Q: The target is a MerR family transcriptional regulator from Streptomyces, a protein that controls gene expression. Its sequence is:
MADKREYRTEELAREAGITVRTLRFYRERGLLPPPRREGRIAWYDDHHLARLRTIAALLERGHTLNGIAELAEAFDHGRDVADLLGVDAPTEEEPVRLTPEELAARFEGQVTTENLAAALDLGYLAADGDDIVHISRRLLDVSAALVREGIPLAEILAAGARVREHADALAELFTELVLRHATEEDLPRLRPLARSVVEAEVSLALDRRLRKLS
The starting binder is a small helical protein of 91 residues:
MDEAKERLLKIVRYMLNWLRDNGSNSEDIEVFEDIIEDLEAITDADDLILIFLELLEFVAERAKTGENAVRYAYVQVLVERQLARFLRSNQ

Modelled complex:
């Protein structure tokens, strides 16, 4: 196990270049995770030091402490980008309301309990009484088209889960990049650029793979 | 427990109403009516789990084939998710 340095409160403040009063203030606002306790003694680690340096950098760029606290909490709890933007925020995707029977008709009888559960777990579907809401018309349409091309729905959903993992990582990368150079108010304006970059990179990646097959 | 019972009652009532509205056979309607009565009477978590399992067996059989198979598959998934949620809350 590699040695890790731990700090008493005064040492941490000194290493971070802040006062103990500022360090206490950040703790009271929830900007730092709690220290490890050994009796009455609080021990901080290099993770805490890195967090303090990140806070300082964000403040220098004009972020508010409240905005920093929300971002830090989201990373500590593994929240996705959608939570950072708020659940009430408008989405660029058009939801579609369907009965289970209408959904099944789109997918050539492949709406099994396993496939329904997978789609609900991925968040593509939400139950709303007798009806099902699909979060995105274009994902629904593309998935149905792939089934018509002979790809089993179960495989489409499994691939979708893997695509979701990459999409989540890209969303985190984009959000982090924007917040280093702009504010959260800029995120809606910059979203289309991020989408365009990702679309172009996937297109180029597919070109590279198709050349190898030939 | 009362929250899990209410969530399951909601699903069962939706399915019962759907069956009535869509002209389904009276045997299935009677099963859901009996399940509602049982759910309203229980006070024990073990009895609630037994009702979950009884309902799942019934809807899973109906989800395999028949004119309402897709609707029963939908209900099966909803019930399974509520049972999983209930079991996690006891950990």
């Amino acid at each position: 196990m590699a040695d890790k340095r731990e700090y008493r409160t005064e040492e941490l403040a000194r290493e971070a270049g802040i006062t103990v009063r500022t360090l206490r203030f950040y703790r009271e606002r929830g900007l730092l995770p709690p220290p490890r306790r050994e009796g009455r003694i609080a021990w901080y680690d290099d993770h805490h030091l890195a967090r303090l340096r990140t806070i300082a950098a964000l403040l220098e760029r004009g972020h508010t402490l409240n905005g920093i606290a929300e971002l830090a909490e989201a990373f500590d709890h593994g929240r996705d980008v959608a939570d950072l933007l708020g659940v009430d925020a408008p989405t660029e995707e058009e939801p579609v309301r369907l009965t289970p029977e209408e959904l099944a008709a789109r997918f050539e009888g492949q709406v099994t309990t396993e496939n329904l559960a997978a789609a609900l777990d991925l968040g593509y579907l939400a139950a709303d009484g007798d009806d099902i809401v699909h979060i995105s018309r274009r994902l629904l349409d593309v998935s149905a088209a792939l089934v018509r091309e002979g790809i089993p729905l179960a495989e489409i959903l499994a691939a979708g889960a893997r695509v979701r993992e990459h999409a989540d990582a890209l969303a985190e990368l984009f959000t982090e990049l924007v917040l280093r150079h702009a504010t959260e108010e800029d995120l809606p304006r910059l979203r289309p650029l991020a989408r365009s970059v990702v679309e172009a990179e996937v297109s180029l990646a597919l070109d590279r793979r198709l050349r190898k097959l030939s | 427990m009362d929250e899990a019972k209410e969530r399951l009652l909601k699903i069962v009532r939706y399915m019962l109403n759907w069956l009535r509205d869509n002209g389904s056979n009276s045997e299935d309607i009677e099963v859901f009516e009996d399940i509602i009565e049982d759910l309203e009477a229980i006070t024990d978590a073990d009895d609630l789990i037994l009702i979950f399992l009884e309902l799942l067996e019934f809807v899973a059989e109906r989800a395999k084939t028949g004119e309402n198979a897709v609707r029963y598959a939908y209900v099966q998934v909803l019930v399974e998710r509520q049972l999983a949620r209930f079991l996690r809350s006891n950990q």
Where do the two meet?

A: On a patch of the target between Thr99 and Ile132, built from helices, strands and the loops joining them. The binder's fourth helix does most of the work. Its Val70 rests against the target's Pro100, Glu101 and Ala104. Arg71 forms a salt bridge with Glu101, touches Pro100 and hydrogen-bonds to the backbone of Asp130. Tyr74 lies against Pro100, Leu116, Ala127 and Ile132, and its side chain hydrogen-bonds to the backbone of Gly129 and Asp131. Ala73, Gln76 and Val77 meet Thr113, with Val77 also reaching Leu116 and Ala117. Arg81 pairs with Asp121, and from helix 1 Tyr14 touches Gly129. All the structures and binding effects discussed here are computed predictions; none has been measured.

Q: Start with three mutations on helix 4. Does p.Gln76Arg/p.Leu78Ile/p.Arg81His improve binding to the target?

A: No, it makes predicted binding much worse. In the parent sequence, Gln76 touches the target's Thr113, Leu78 only grazes Ala127, and Arg81 holds Asp121 through a salt bridge. The mutant has no reliable predicted placement on the target, so no new contacts can be read. One plausible reason is that histidine, often uncharged, is a weaker partner for Asp121 than arginine. The parent sequence stays as it was.

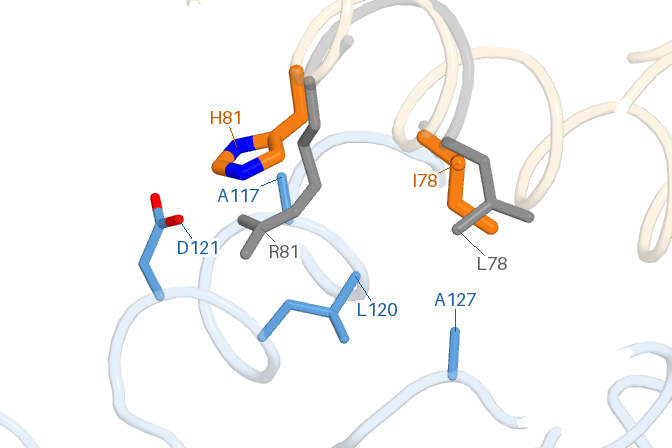
Close-up of p.Arg81His and p.Leu78Ile laid onto the parent's pose, with old side chains gray, new ones orange and the target's Ala117, Leu120, Asp121 and Ala127 blue. In every panel, a dashed line is a polar contact in that particular model; only those that persist from model to model count as bonds in the text.

Q: What would you expect if p.Trp18Tyr/p.Val70Phe/p.Tyr74Ile were applied to the binder and then tested against the target?

A: Expect much weaker binding, according to the prediction. Trp18, on helix 1, makes only marginal contact with the target's Glu101 and Asp130. Val70 and Tyr74 on helix 4 are more involved, and Tyr74 adds hydrogen bonds to its packing. The modelled mutant loses a dependable docking position. Isoleucine is greasy but cannot hydrogen-bond through its side chain, which may be part of the trouble, though the three mutations cannot be separated. The parent sequence is kept.

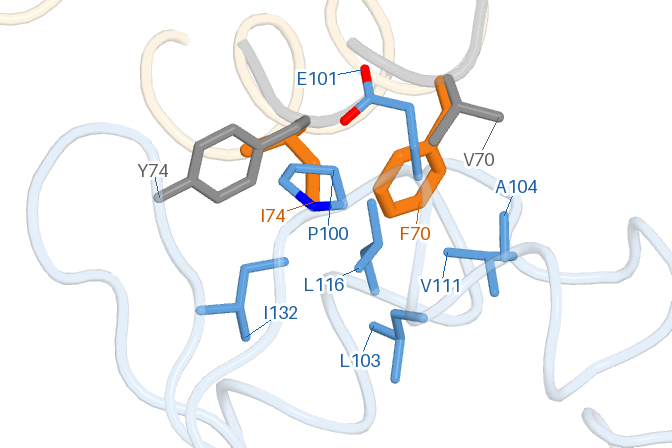
Close-up of p.Tyr74Ile and p.Val70Phe laid onto the parent's pose, near the target's Pro100, Glu101, Leu103, Ala104, Val111, Leu116 and Ile132.

Q: Is it true that p.Arg71Glu/p.Ala73Glu/p.Arg81Asp would leave binding to the target unaffected?

A: No, binding would drop sharply in the prediction. All three positions are on helix 4. Arg71 and Arg81 pair with the target's Glu101 and Asp121, while Ala73 sits against Thr113. The mutant puts acids at all three, and its position on the target can no longer be modelled with confidence. Like charges repel, so acid facing acid is the likely problem. The parent sequence is unchanged.

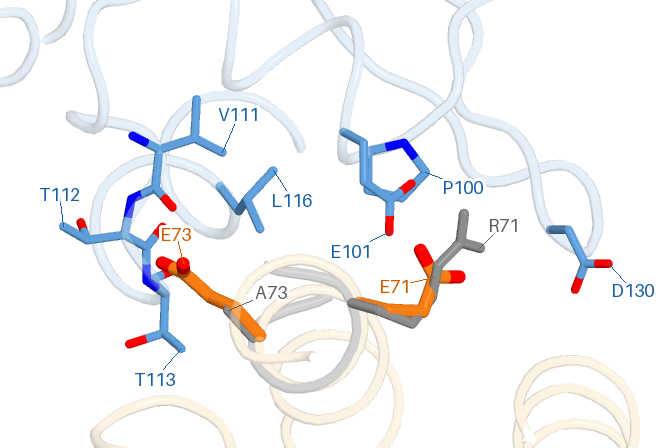
Close-up of p.Arg71Glu and p.Ala73Glu laid onto the parent's pose, near the target's Pro100, Glu101, Val111, Thr112, Thr113, Leu116 and Asp130.

Q: Does p.Ala73Val/p.Leu78Ile/p.Arg81Ile improve binding to the target?

A: No, it makes binding far worse, as predicted. Ala73 touches the target's Thr113, Leu78 has its slight contact with Ala127, and Arg81 has the salt bridge to Asp121. The mutant yields no trustworthy arrangement at the site. Isoleucine has no charge to offer Asp121, which may matter most, but nothing here isolates it from the other two mutations. The parent sequence carries on.

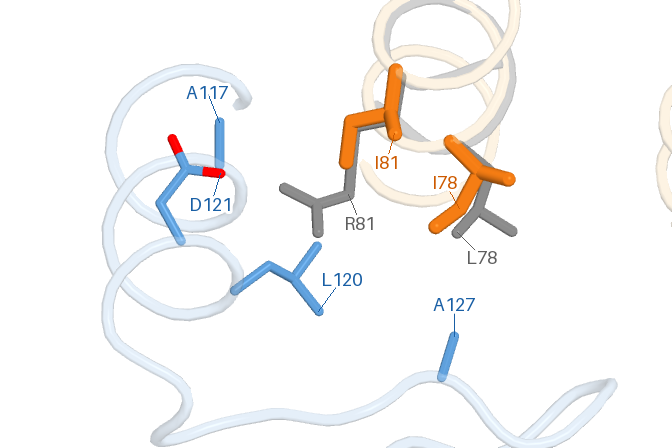
Close-up of p.Arg81Ile and p.Leu78Ile laid onto the parent's pose, near the target's Ala117, Leu120, Asp121 and Ala127.

Q: What would you expect if p.Val70Ala/p.Tyr74Gln/p.Arg81Glu were applied to the binder and then tested against the target?

A: Expect much weaker predicted binding. Val70 covers the target's Pro100, Glu101 and Ala104, Tyr74 combines broad packing with two backbone hydrogen bonds, and Arg81 pairs with Asp121. With all three replaced, the predicted complex has no settled form. Glutamate would repel Asp121, a reasonable partial explanation, but the shares of the other two mutations stay unknown. The parent sequence is retained.

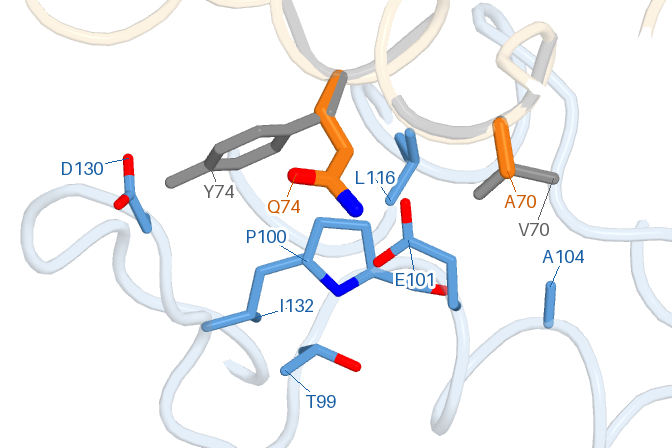
Close-up of p.Tyr74Gln and p.Val70Ala laid onto the parent's pose, near the target's Thr99, Pro100, Glu101, Ala104, Leu116, Asp130 and Ile132.

Q: Is it true that p.Glu67Asp/p.Val70Ala/p.Ala73Val would leave binding to the target unaffected? Residue 67 is in the loop just before helix 4.

A: No, predicted binding would rise, by a clear margin. Residue 67 has no lasting contact with the target before or after. Ala70 keeps Glu101 but gives up Pro100 and Ala104, while Val73 still sits on Thr113. Arg71, itself unchanged, now also packs against Glu101. Perhaps the smaller residue at 70 gives that arginine room, but the gain belongs to the mutant as a whole. Asp67, Ala70 and Val73 all enter the new parent sequence.

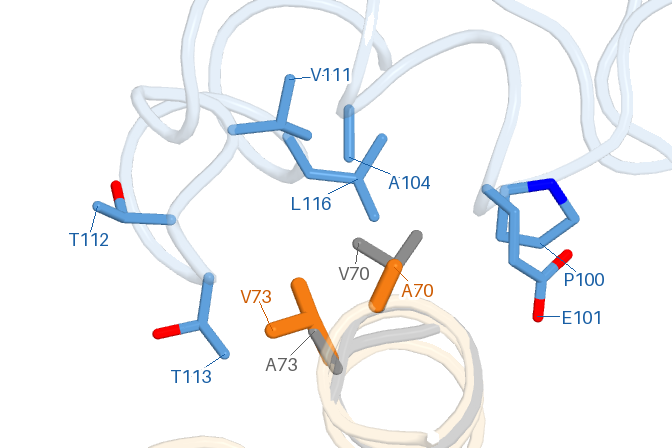
Close-up of p.Val70Ala and p.Ala73Val, the old binder laid onto the new pose, near the target's Pro100, Glu101, Ala104, Val111, Thr112, Thr113 and Leu116.

Q: Now from that parent, with mutations on helices 1, 3 and 4: does p.Tyr14Met/p.Leu50Asp/p.Gln76Tyr improve binding to the target?

A: Yes, by a large predicted margin. Tyr14 touches the target's Gly129, and Met14 touches both Gly129 and Asp130. Position 50 has no steady contact either way. Tyr76 still meets Thr113, as Gln76 did, perhaps with more surface because tyrosine is larger. The binder's pose also shifts, and Arg71 now pairs with both Glu101 and Asp130. Which mutation matters most cannot be told. Met14, Asp50 and Tyr76 join the parent sequence.

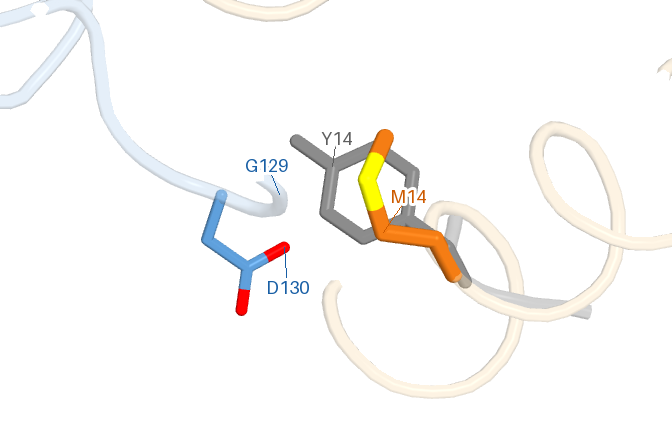
Close-up of p.Tyr14Met near the target's Gly129 and Asp130.

Q: What would you expect if p.Asn25Ser/p.Glu37Arg/p.Leu53Phe were applied to the binder and then tested against the target? These lie in a loop, helix 2 and helix 3.

A: Expect roughly unchanged binding, going by the prediction. None of the three residues has a steady contact with the target, and their replacements don't gain one. Even the charge reversal at 37 has little to act on, presumably because it has no close partner there. With no advantage to keep, the parent sequence remains.

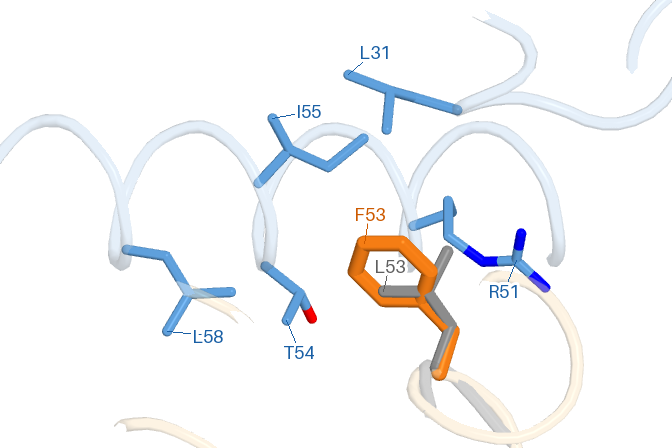
Close-up of p.Leu53Phe, the old binder laid onto the new pose, near the target's Leu31, Arg51, Thr54, Ile55 and Leu58.

Q: Is it true that p.Asp46Glu/p.Val59Ser/p.Asn68His would leave binding to the target unaffected? The first two are on helix 3, the last in the loop before helix 4.

A: Yes, essentially unaffected, as far as the models show. No steady contact exists at any of these positions, before or after. The modelled pose does move somewhat, and the contacts don't say why, but the expected strength stays about level. The swap at 46 is also mild, since it keeps the negative charge. The parent sequence stands.

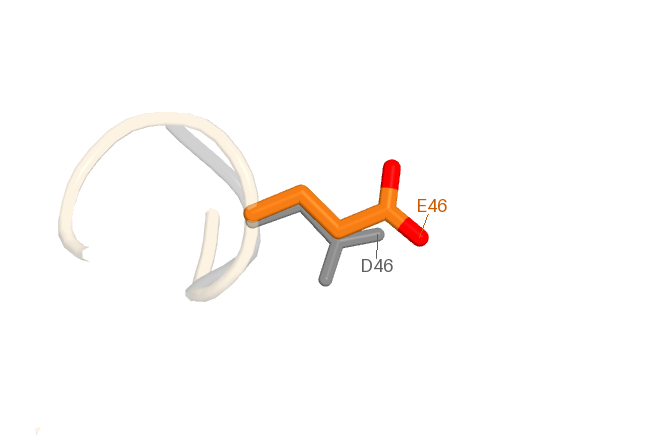
Close-up of p.Asp46Glu, the old binder laid onto the new pose, with no target residue close enough to be drawn.

Q: Back on helix 4, does p.Tyr74Asp/p.Tyr76Phe/p.Leu78Ile improve binding to the target?

A: No, it makes predicted binding much worse. In the current parent, Tyr74 packs against the target's Pro100, Leu116, Ala127, Asp130 and Ile132 and hydrogen-bonds to the backbone of Gly129 and Asp131. Tyr76 meets Thr113, and Leu78 just reaches Ala127. The mutant cannot be placed reliably. Aspartate is small and charged, a poor substitute for an aromatic ring among greasy residues, which probably contributes. The parent sequence is not replaced.

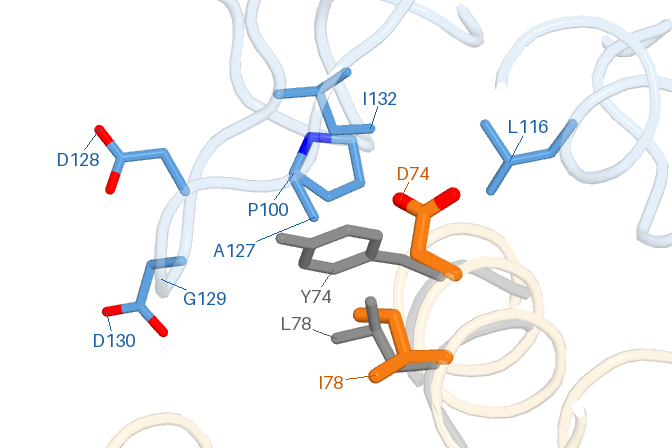
Close-up of p.Tyr74Asp and p.Leu78Ile laid onto the parent's pose, near the target's Pro100, Leu116, Ala127, Asp128, Gly129, Asp130 and Ile132.

Q: What would you expect if p.Arg71Glu/p.Tyr76Met/p.Leu78Ala were applied to the binder and then tested against the target?

A: Expect far weaker binding in the prediction. Arg71 is now bonded to two acids of the target, Glu101 and Asp130, and also hydrogen-bonds to the backbone of Asp130. Tyr76 rests on Thr113, and Leu78 contributes little. The mutant has no well-defined bound form. Glutamate at 71 would face those two acids with the same charge, the likeliest source of harm, though it isn't tested alone. The parent sequence holds.

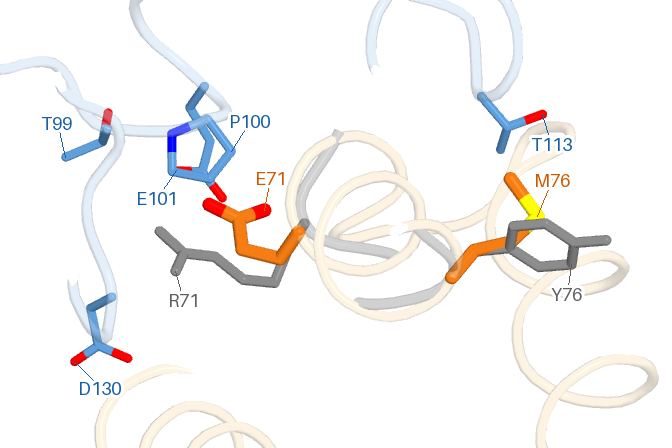
Close-up of p.Arg71Glu and p.Tyr76Met laid onto the parent's pose, near the target's Thr99, Pro100, Glu101, Thr113 and Asp130.

Q: Is it true that p.Arg71Glu/p.Tyr74Arg/p.Tyr76Phe would leave binding to the target unaffected?

A: No, binding would drop, and heavily, in the prediction. The mutant gives up Arg71's salt bridges to Glu101 and Asp130, Tyr74's packing and backbone hydrogen bonds, and Tyr76's place on Thr113, with no clear bound pose to replace them. Moving the positive charge from 71 to 74 evidently doesn't compensate. A charged side chain may suit the greasy surroundings of position 74 poorly. The parent sequence is still the reference.

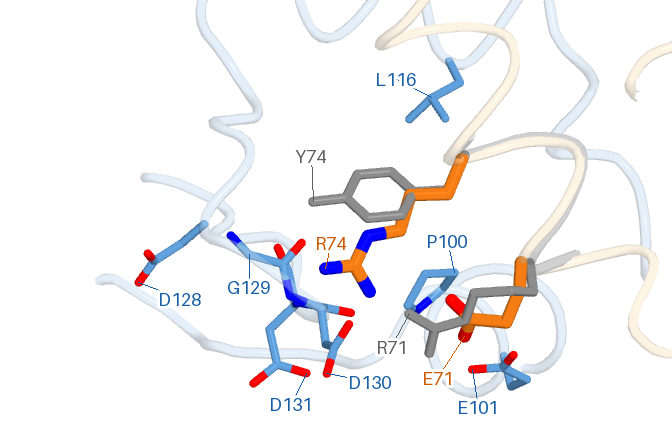
Close-up of p.Tyr74Arg and p.Arg71Glu laid onto the parent's pose, near the target's Pro100, Glu101, Leu116, Asp128, Gly129, Asp130 and Asp131.

Q: Does p.Ala70Gly/p.Tyr74Leu/p.Arg81Ala improve binding to the target?

A: No, it makes binding far worse, the models suggest. Ala70 touches the target's Glu101, Tyr74 has its packing and hydrogen bonds, and Arg81 now leans on Leu120 as well as pairing with Asp121. The mutant shows no convincing way of docking. Leucine and alanine are both nonpolar, so the polar bonds at 74 and 81 are presumably missed. The parent sequence is untouched.

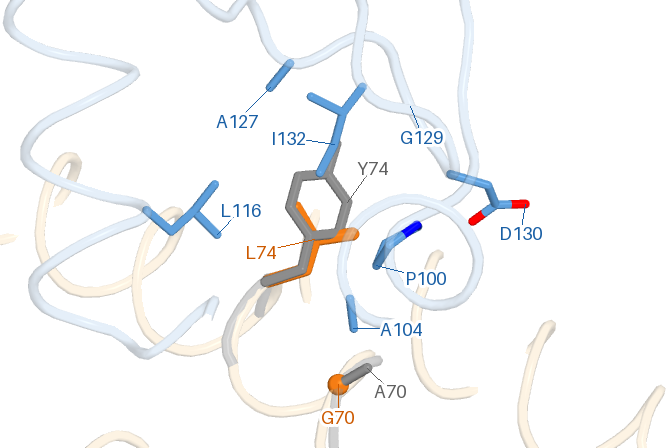
Close-up of p.Tyr74Leu and p.Ala70Gly laid onto the parent's pose, near the target's Pro100, Ala104, Leu116, Ala127, Gly129, Asp130 and Ile132.

Q: A gentler set: what would you expect if p.Arg71Lys/p.Tyr74Phe/p.Tyr76Phe were applied to the binder and then tested against the target?

A: Expect much weaker binding, by the prediction, even though this mutant does have a readable pose. Lys71 keeps the salt bridge to the target's Glu101 but loses its bonds to Asp130. Phe74 keeps Leu116 and Ile132 but loses Pro100, Ala127, Asp130 and both backbone hydrogen bonds. Phe76 still touches Thr113. The pose shifts: Trp18 gains Pro100 and a hydrogen bond to the backbone of Asp130, Ala70 gains Pro100, and Met14 loses Gly129. Those gains don't make up the difference, probably because phenylalanine lacks tyrosine's hydroxyl. The parent sequence is kept.

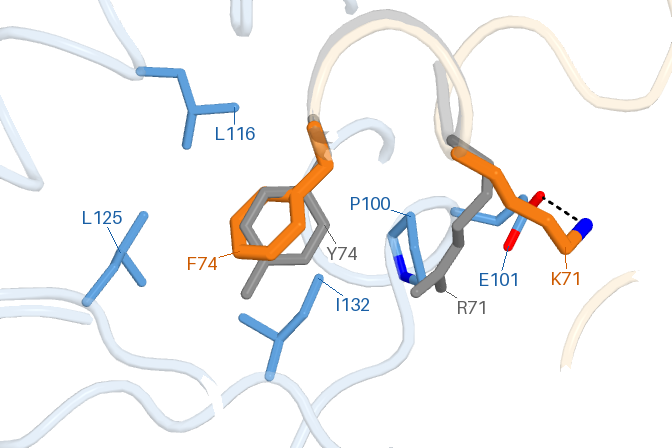
Close-up of p.Tyr74Phe and p.Arg71Lys, the old binder laid onto the new pose, near the target's Pro100, Glu101, Leu116, Leu125 and Ile132.

Q: Is it true that p.Ala4Ser/p.Glu37Lys/p.Arg88Glu would leave binding to the target unaffected? These are on helices 1, 2 and 4.

A: Yes, essentially unaffected, by prediction. None of the three positions steadily contacts the target in either version. Two charges are reversed, yet neither seems to have a partner near enough to notice. The parent sequence continues.

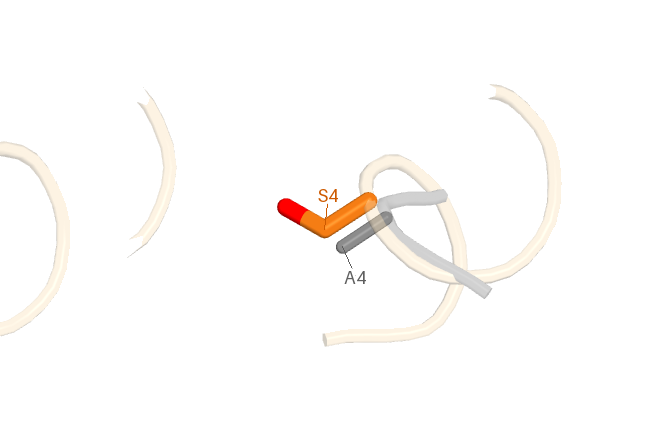
Close-up of p.Ala4Ser, with no target residue close enough to be drawn.

Q: Does p.Met14Arg/p.Tyr74Arg/p.Leu78Glu improve binding to the target?

A: No, it makes predicted binding much worse. Met14 touches the target's Gly129 and Asp130 from helix 1, Tyr74 is anchored by packing and hydrogen bonds, and Leu78 brushes Ala127. The mutant has no dependable modelled pose. Three charged side chains replace two greasy ones and a tyrosine, which probably fits this partly nonpolar surface badly, but the blame can't be divided. The parent sequence survives.

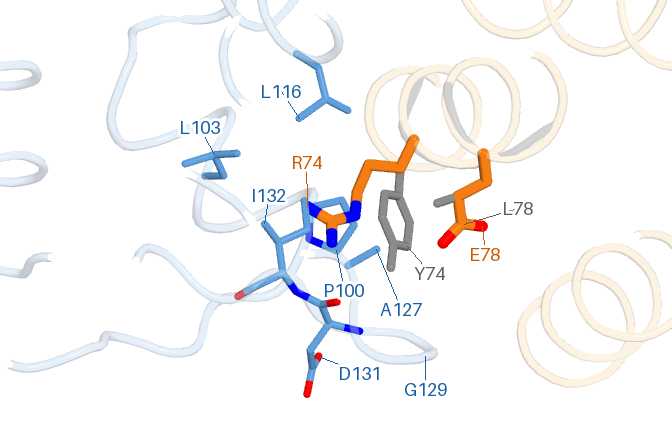
Close-up of p.Tyr74Arg and p.Leu78Glu laid onto the parent's pose, near the target's Pro100, Leu103, Leu116, Ala127, Gly129, Asp131 and Ile132.

Q: So which sequence is the best overall?

A: The one carrying p.Tyr14Met/p.Leu50Asp/p.Glu67Asp/p.Val70Ala/p.Ala73Val/p.Gln76Tyr, predicted to bind far better than the starting binder:
MDEAKERLLKIVRMMLNWLRDNGSNSEDIEVFEDIIEDLEAITDADDLIDIFLELLEFVAERAKTGDNAARYVYVYVLVERQLARFLRSNQ

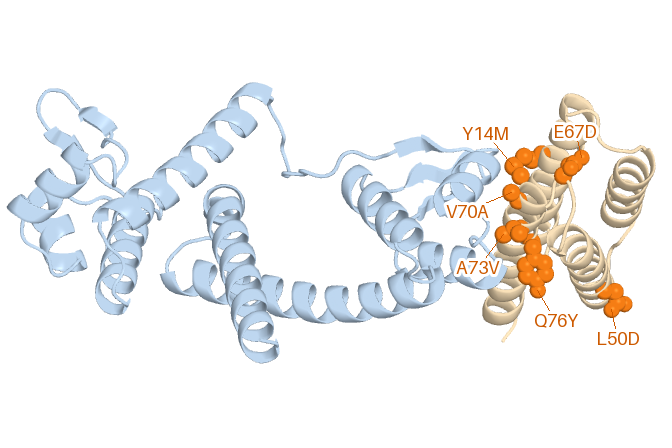
The whole final complex, with the target pale blue, the binder pale orange and the side chains that differ from the start shown as orange spheres.

Q: What does this target want from a binder?

A: The predictions favor leaving three helix 4 residues alone. Every mutant that fell sharply changes at least one of Arg71, Tyr74 and Arg81, and no mutant that spares all three does worse. None was changed alone, so this is a strong pattern rather than proof.

Position 71 wants a positive charge for Glu101 and Asp130. Arginine serves both, lysine keeps only Glu101 in its mutant, and glutamate should be avoided. Position 74 wants tyrosine, an aromatic ring that can also hydrogen-bond to the backbone of Gly129 and Asp131; greasy, polar and charged replacements all appear in failing mutants. Position 81 wants arginine for Asp121, not an acid, a histidine or a nonpolar residue.

Around these, the best design has a small alanine at 70, valine at 73, tyrosine at 76 against Thr113, and methionine at 14 near Gly129 and Asp130. These came in groups, so their separate worth is unsettled, and Ala70 and Val73 also occur in mutants that failed alongside changes at 74 or 81. Val77, never varied, packs on Thr113, Leu116 and Ala117 and is sensibly kept. Away from the interface, the swaps tried at 4, 25, 37, 46, 53, 59, 68 and 88 change little, so effort is better spent on the contact face of helix 4.